The target is a plasmid stabilization system protein from Methanomicrobiales: MRAAVFFADDRIKESFLALAASTAEDAEIYRCLNEAFDALALNAFCGIQIPKRLIPKSYITKYGIDNLWKYNFHKNWRLMYSVAGDGKTVVALILEWLPHKEYERRFGY

The starting design is a 66-residue minibinder: MVEISAYEDPDEPGYIFLEIDGEKRRLRKTPNVKILYHAFKKGGEESEENKELFASFFESAIKAQQ

Here is the predicted structure of the unmutated complex.
Amino acid sequence: MRAAVFFADDRIKESFLALAASTAEDAEIYRCLNEAFDALALNAFCGIQIPKRLIPKSYITKYGIDNLWKYNFHKNWRLMYSVAGDGKTVVALILEWLPHKEYERRFGY
Amino acid sequence: MVEISAYEDPDEPGYIFLEIDGEKRRLRKTPNVKILYHAFKKGGEESEENKELFASFFESAIKAQQ
């Protein structure tokens, strides 16, 4: 399912753009995120859907979503996104990206 | 080329309001509609290609709520 990829808010978009001009590690995350966005544009369902009962409430209250997906990239990072659309083409709404420890904290592991 | 705008009214918080080529509509805020609205306001309204895409999404949502 092809998708148009959008950021959930301006703060997330600015955080993404800032990665390119930061440290070498951040620039690598930036490159990997661009590859992830390209993958989502070709198939928004190529990630792993989080079971609805396991979606942290903060995502629901902050963004009003009813579905959450993760896309594994780089060294144990997760890109968190949500999907909406009309069954032919969808939007992939980028919510955040998390290193492994922060991902575990979000989900209570 | 499509004319489209979307907005909220604080007096009717459960709805998204649309104007598509002069025709005024409203949508109940289902999760799908909320995600589409967020994406539209955060970038989708900035280009004509995206406006055409979102007009199609919103028309499909309107049909689904009839």
């Amino acid at each position: 399912m092809r998708a148009a990829v959008f950021f959930a808010d301006d703060r997330i978009k600015e955080s993404f753009l800032a990665l390119a001009a930061s440290t070498a590690e951040d620039a690598e995350i930036y490159r990997c995120l661009n590859e992830a966005f390209d993958a989502l544009a070709l198939n928004a369902f190529c990630g792993i859907q989080i079971p609805k009962r396991l979606i942290p409430k903060s995502y629901i209250t902050k963004y009003g979503i009813d579905n959450l997906w993760k896309y594994n990239f780089h060294k144990n990072w997760r890109l968190m996104y949500s999907v909406a659309g009309d069954g032919k083409t969808v939007v992939a709404l980028i919510l955040e990206w998390l290193p492994h420890k922060e991902y575990e904290r979000r989900f209570g592991y | 080329m499509v004319e489209i705008s979307a907005y909220e009214d604080p007096d009717e918080p459960g709805y998204i309001f649309l104007e598509i080529d002069g025709e005024k509509r409203r949508l109940r805020k289902t999760p799908n509609v909320k995600i589409l609205y967020h994406a539209f306001k955060k970038g989708g309204e900035e280009s004509e290609e995206n406006k055409e895409l979102f007009a199609s999404f919103f028309e499909s949502a309107i049909k689904a709520q009839q």

The target site includes strands carrying F6, F7, A84, G85, V91 and L93, the stretch from Y63 to D66, and the charged residues D9, D10, K13 and D86. All structures and outcomes here are computed, and none has been checked by experiment. Each variant is compared with the template, meaning the best design so far. The first template is the starting design, which cannot be placed reliably on the target.

What does A39L, in the binder's first helix, do?

Result: A39L is predicted to be deleterious. Leucine adds hydrophobic bulk, but neither design has a dependable pose, so contacts cannot explain the loss.

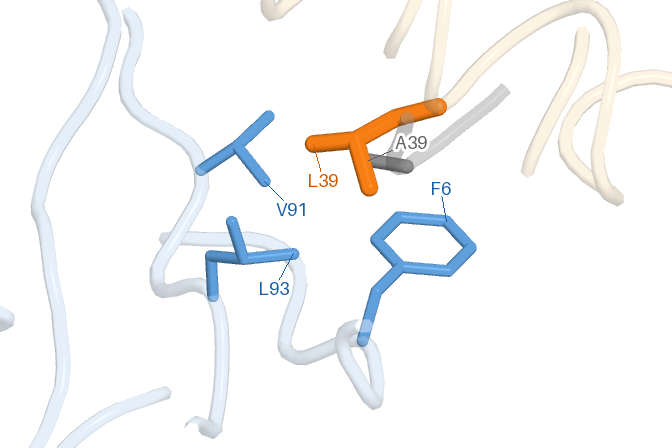
A39L, with the old side chain in gray, the new one in orange, and target F6, V91 and L93 in blue. Dashes in these pictures mark polar contacts in a single prediction; only those that persist from model to model count as bonds in the text.

How does F57S, in the second helix, fare?

Result: With F57S, predicted binding is weaker. A large aromatic ring gives way to a small polar group, and the binder's placement remains uncertain.

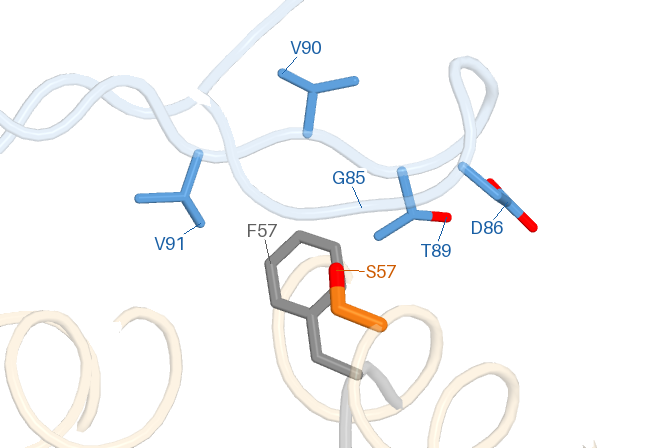
F57S, shown with target G85, D86, T89, V90 and V91.

What follows from I35L, in the first helix?

Result: I35L is predicted to be neutral. The side chain changes its branching but keeps its size and hydrophobicity, and no reliable pose emerges.

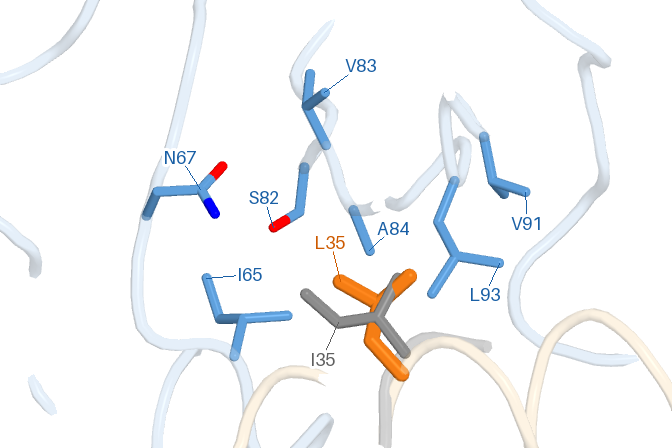
I35L, with target residues including I65, V83, A84 and L93.

What happens when K34E reverses a charge on the first helix?

Result: Predicted affinity decreases with K34E. A negative charge may be unwelcome here, though the poses are too uncertain to point to a cause.

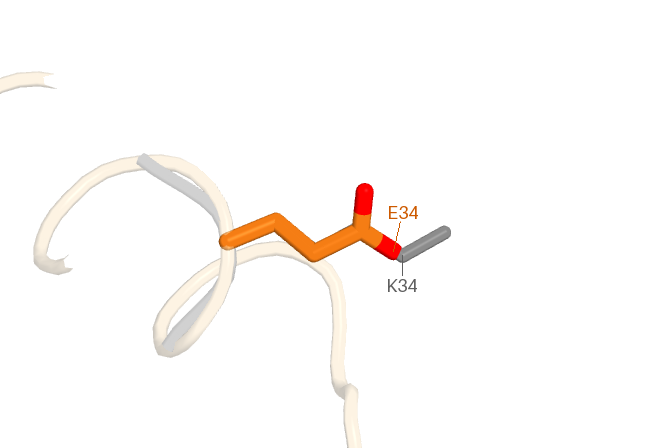
K34E, with the old binder laid onto the new pose.

How does F57T compare with the template?

Result: F57T leaves predicted affinity about the same. The binder can now be placed, but the short threonine only grazes target G85 and T89. The starting design remains the template.

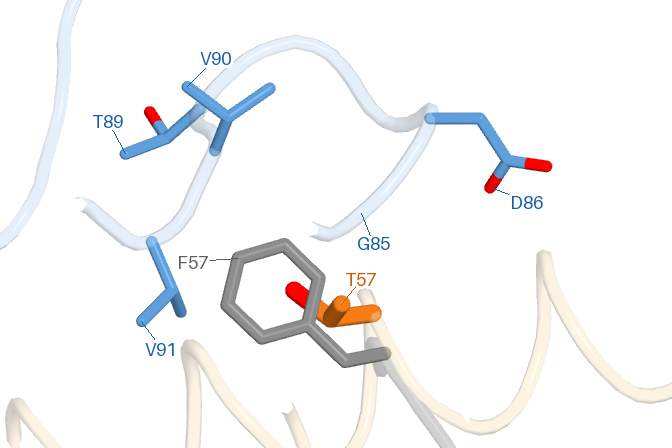
F57T, shown with target G85, D86, T89, V90 and V91.

What is the effect of K34R?

Result: K34R is predicted to be neutral. Arginine keeps the positive charge and long reach of lysine, and the pose is as unsettled as the template's.

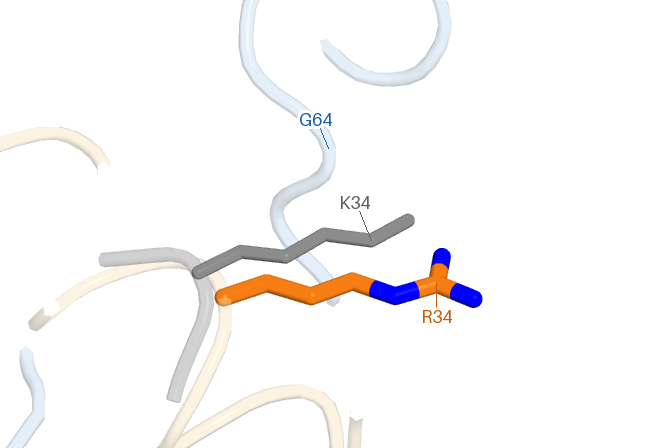
K34R, shown with target G64.

What does F57L do?

Result: Predicted affinity increases greatly with F57L, and this variant becomes the template. The binder now takes a defined position, with its L57 resting against target G85, D86 and T89. Leucine plausibly fits a space that serine and threonine are too small to fill and that suits a rigid aromatic ring poorly.

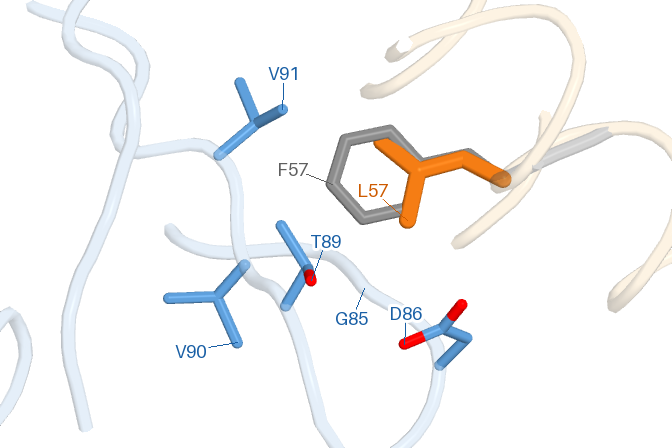
F57L, shown with target G85, D86, T89, V90 and V91.

How does F54N, in the second helix, fare?

Result: F54N is predicted to be strongly deleterious. In the template, the ring lies against target F6 and V91, whereas the asparagine variant has no reliable placement. A small polar amide is probably a poor cover for this hydrophobic patch.

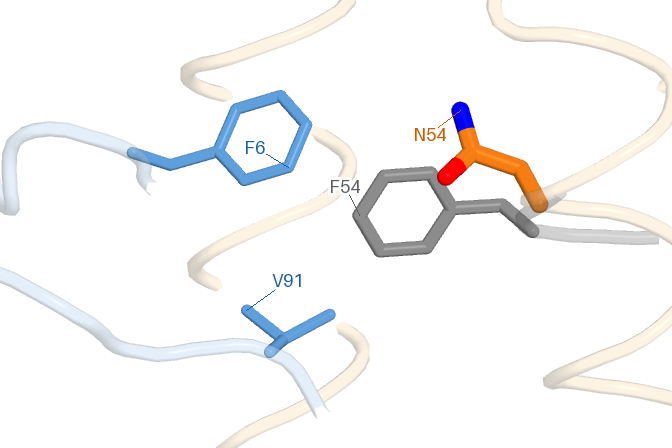
F54N, with the variant laid onto the earlier design's pose beside target F6 and V91.

What about the neighbouring substitution L53N?

Result: Predicted binding is much weaker with L53N. The leucine sits against target F6, and the pose becomes uncertain without it. This suggests again that the target's aromatic ring needs nonpolar partners on this part of the helix.

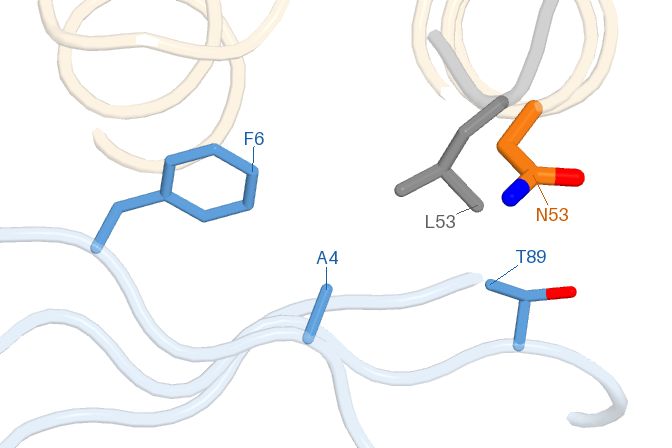
L53N, shown with target A4, F6 and T89.

What does N32V, early in the first helix, change?

Result: N32V sharply decreases predicted affinity. The asparagine touches target A84 and hydrogen-bonds to the backbone of target G85. Valine's side chain cannot make that bond, which may be why the binder loses its defined position.

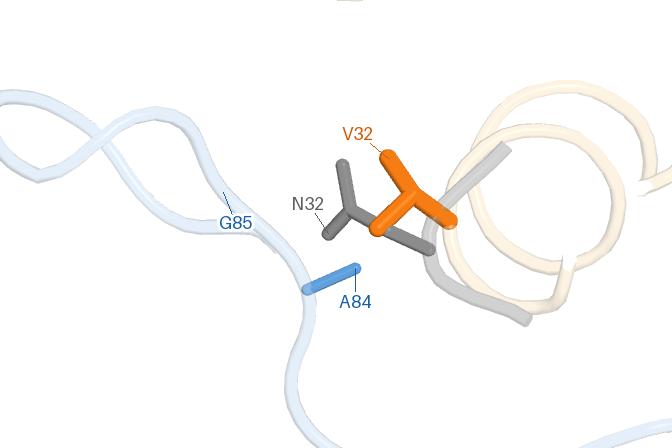
N32V, shown with target A84 and G85.

What happens with K34Q?

Result: K34Q is predicted to be strongly beneficial and joins F57L in the template. Glutamine lies against target G64, as lysine does, and the new contacts appear nearby: binder P31 meets target I65, and binder H38 hydrogen-bonds to the backbone of target Y63. Since neither glutamate nor arginine helps, albeit on the starting design, an uncharged side chain may let this helix settle more closely.

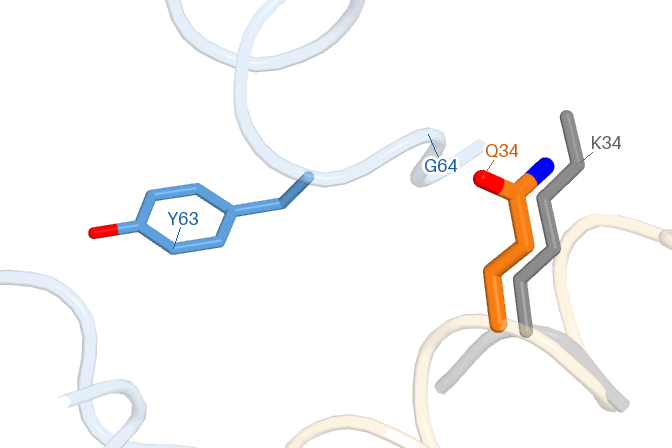
K34Q, shown with target Y63 and G64.

How does N32S fare on this template?

Result: Predicted binding is weaker with N32S. Serine only brushes target A84 and G85, and asparagine's hydrogen bond to the G85 backbone is gone. Though polar, serine is probably too short to take over that role.

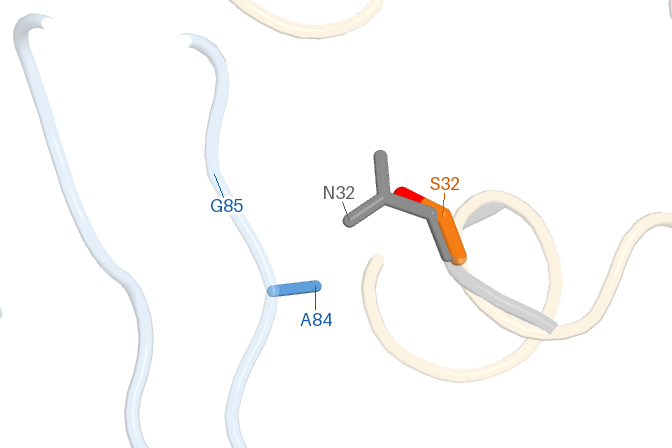
N32S, shown with target A84 and G85.

What does G44W, in a binder loop, do?

Result: G44W is predicted to be highly deleterious. Glycine makes slight contact with target F6, while tryptophan finds no lasting partner, and binder F54 loses touch with target V91. The loop may need glycine's small size or backbone freedom to position the helices on either side.

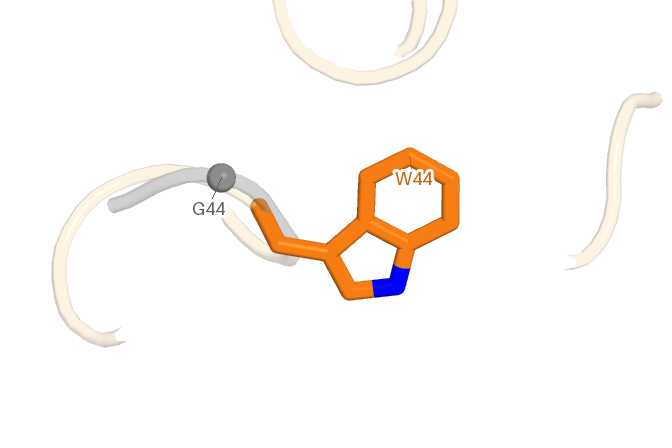
Close-up of G44W in the binder.

What is the effect of K42T, late in the first helix?

Result: With K42T, predicted binding is much stronger, and the substitution is carried forward. Lysine contacts target F7, D9 and D10, forming a salt bridge with D10. Threonine gives up D10 but stays against F7 and D9, hydrogen-bonds to the F7 backbone, and bonds through its own backbone to target K13. Elsewhere, binder H38 gains contact with target A8, while binder F54 parts from target V91. The close hydrogen bonds seem to outweigh a salt bridge made by a long, flexible side chain.

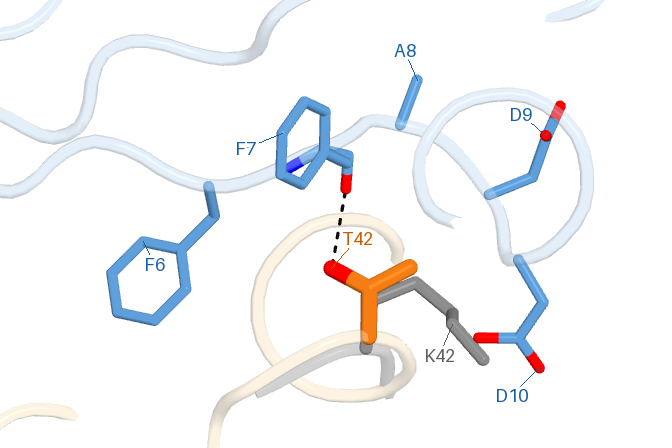
K42T, shown with target F6, F7, A8, D9 and D10.

What does N32S do now that the template carries T42?

Result: Here N32S is predicted to be neutral, and the template keeps asparagine. Serine again loses the hydrogen bond to target G85 and only skims A84. Binder F54 regains target V91, while binder L57 loses target T89. The bonds at T42 may make the loss easier to bear, a reminder that a substitution's effect can depend on its template.

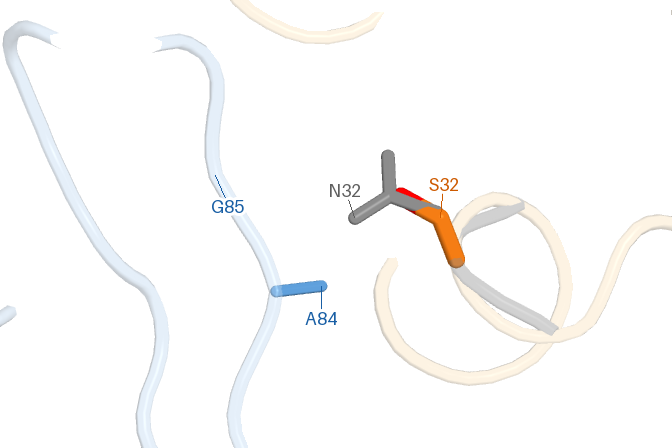
N32S, shown with target A84 and G85.

How does Q34N compare?

Result: Predicted affinity is essentially unchanged by Q34N, so glutamine stays. In this template, glutamine only lightly touches target Y63 and G64. Asparagine rests on G64 and hydrogen-bonds to its backbone, and binder I35 gains contact with target S82. These additions bring no clear benefit, which fits the idea that an uncharged amide matters more here than its exact contacts.

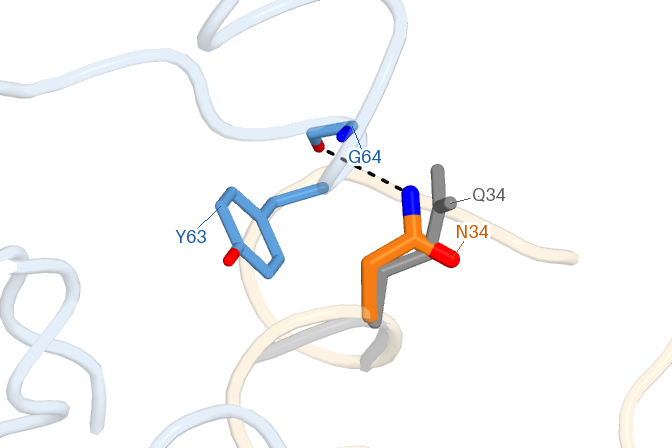
Q34N, shown with target Y63 and G64.

What follows from E8T, in a loop near the binder's N-terminus?

Result: E8T is predicted to be neutral and is not kept. Neither side chain makes sustained contact with the target, which probably explains the indifference.

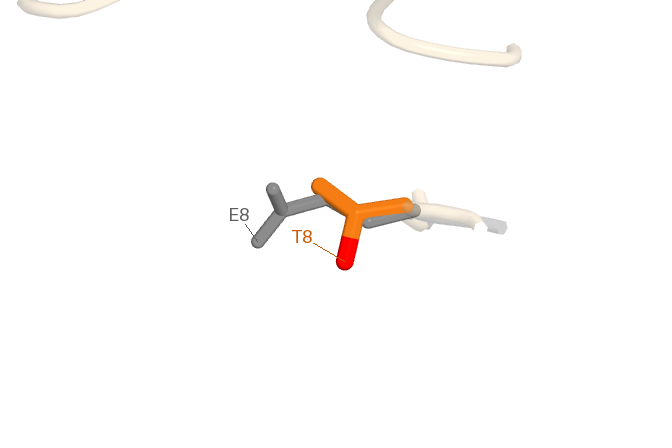
Close-up of E8T in the binder.

The best design carries K34Q, K42T and F57L, and has a confidently modelled interface and much stronger predicted binding than the start: MVEISAYEDPDEPGYIFLEIDGEKRRLRKTPNVQILYHAFKTGGEESEENKELFASLFESAIKAQQ

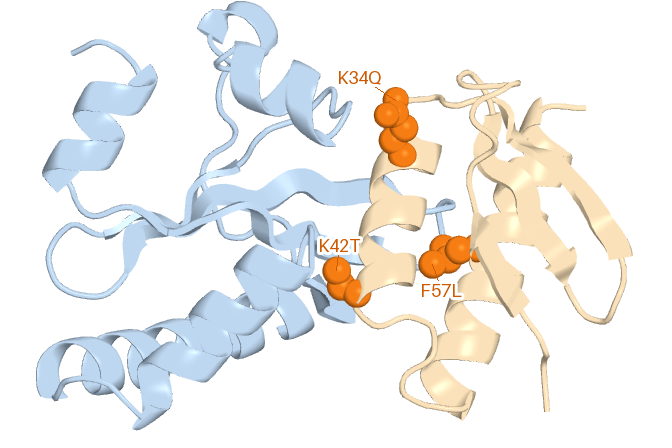
The whole final complex, with the target in pale blue, the binder in pale orange, and side chains that differ from the start as orange spheres.

Against this target, the predictions favor two helices that lay nonpolar side chains over the strands. On the binder's first helix, I35 meets target I65, V83, A84 and L93, and L36 meets target A84 and V91. Binder A39, N50, L53 and F54 surround target F6, with a small residue preferred at 39 and sizeable hydrophobic ones at 53 and 54. At binder position 57, leucine suits target G85, D86 and T89 better than phenylalanine, serine or threonine.

Around that core, the predictions favor polar side chains that bond to the target's backbone: binder N32 to G85, H38 to Y63, and T42 to F7. Binder position 34 does best with an uncharged amide, either glutamine or asparagine. Binder E46 also forms a salt bridge with target K13, and binder S60 a hydrogen bond with target D86, though no variant tests either. In the binder, the predictions argue against a charge at 34, lysine at 42, asparagine at 53 or 54, leucine at 39 and tryptophan at 44. At 32, asparagine is the safest choice, since valine is costly and serine is tolerated in only one of two templates.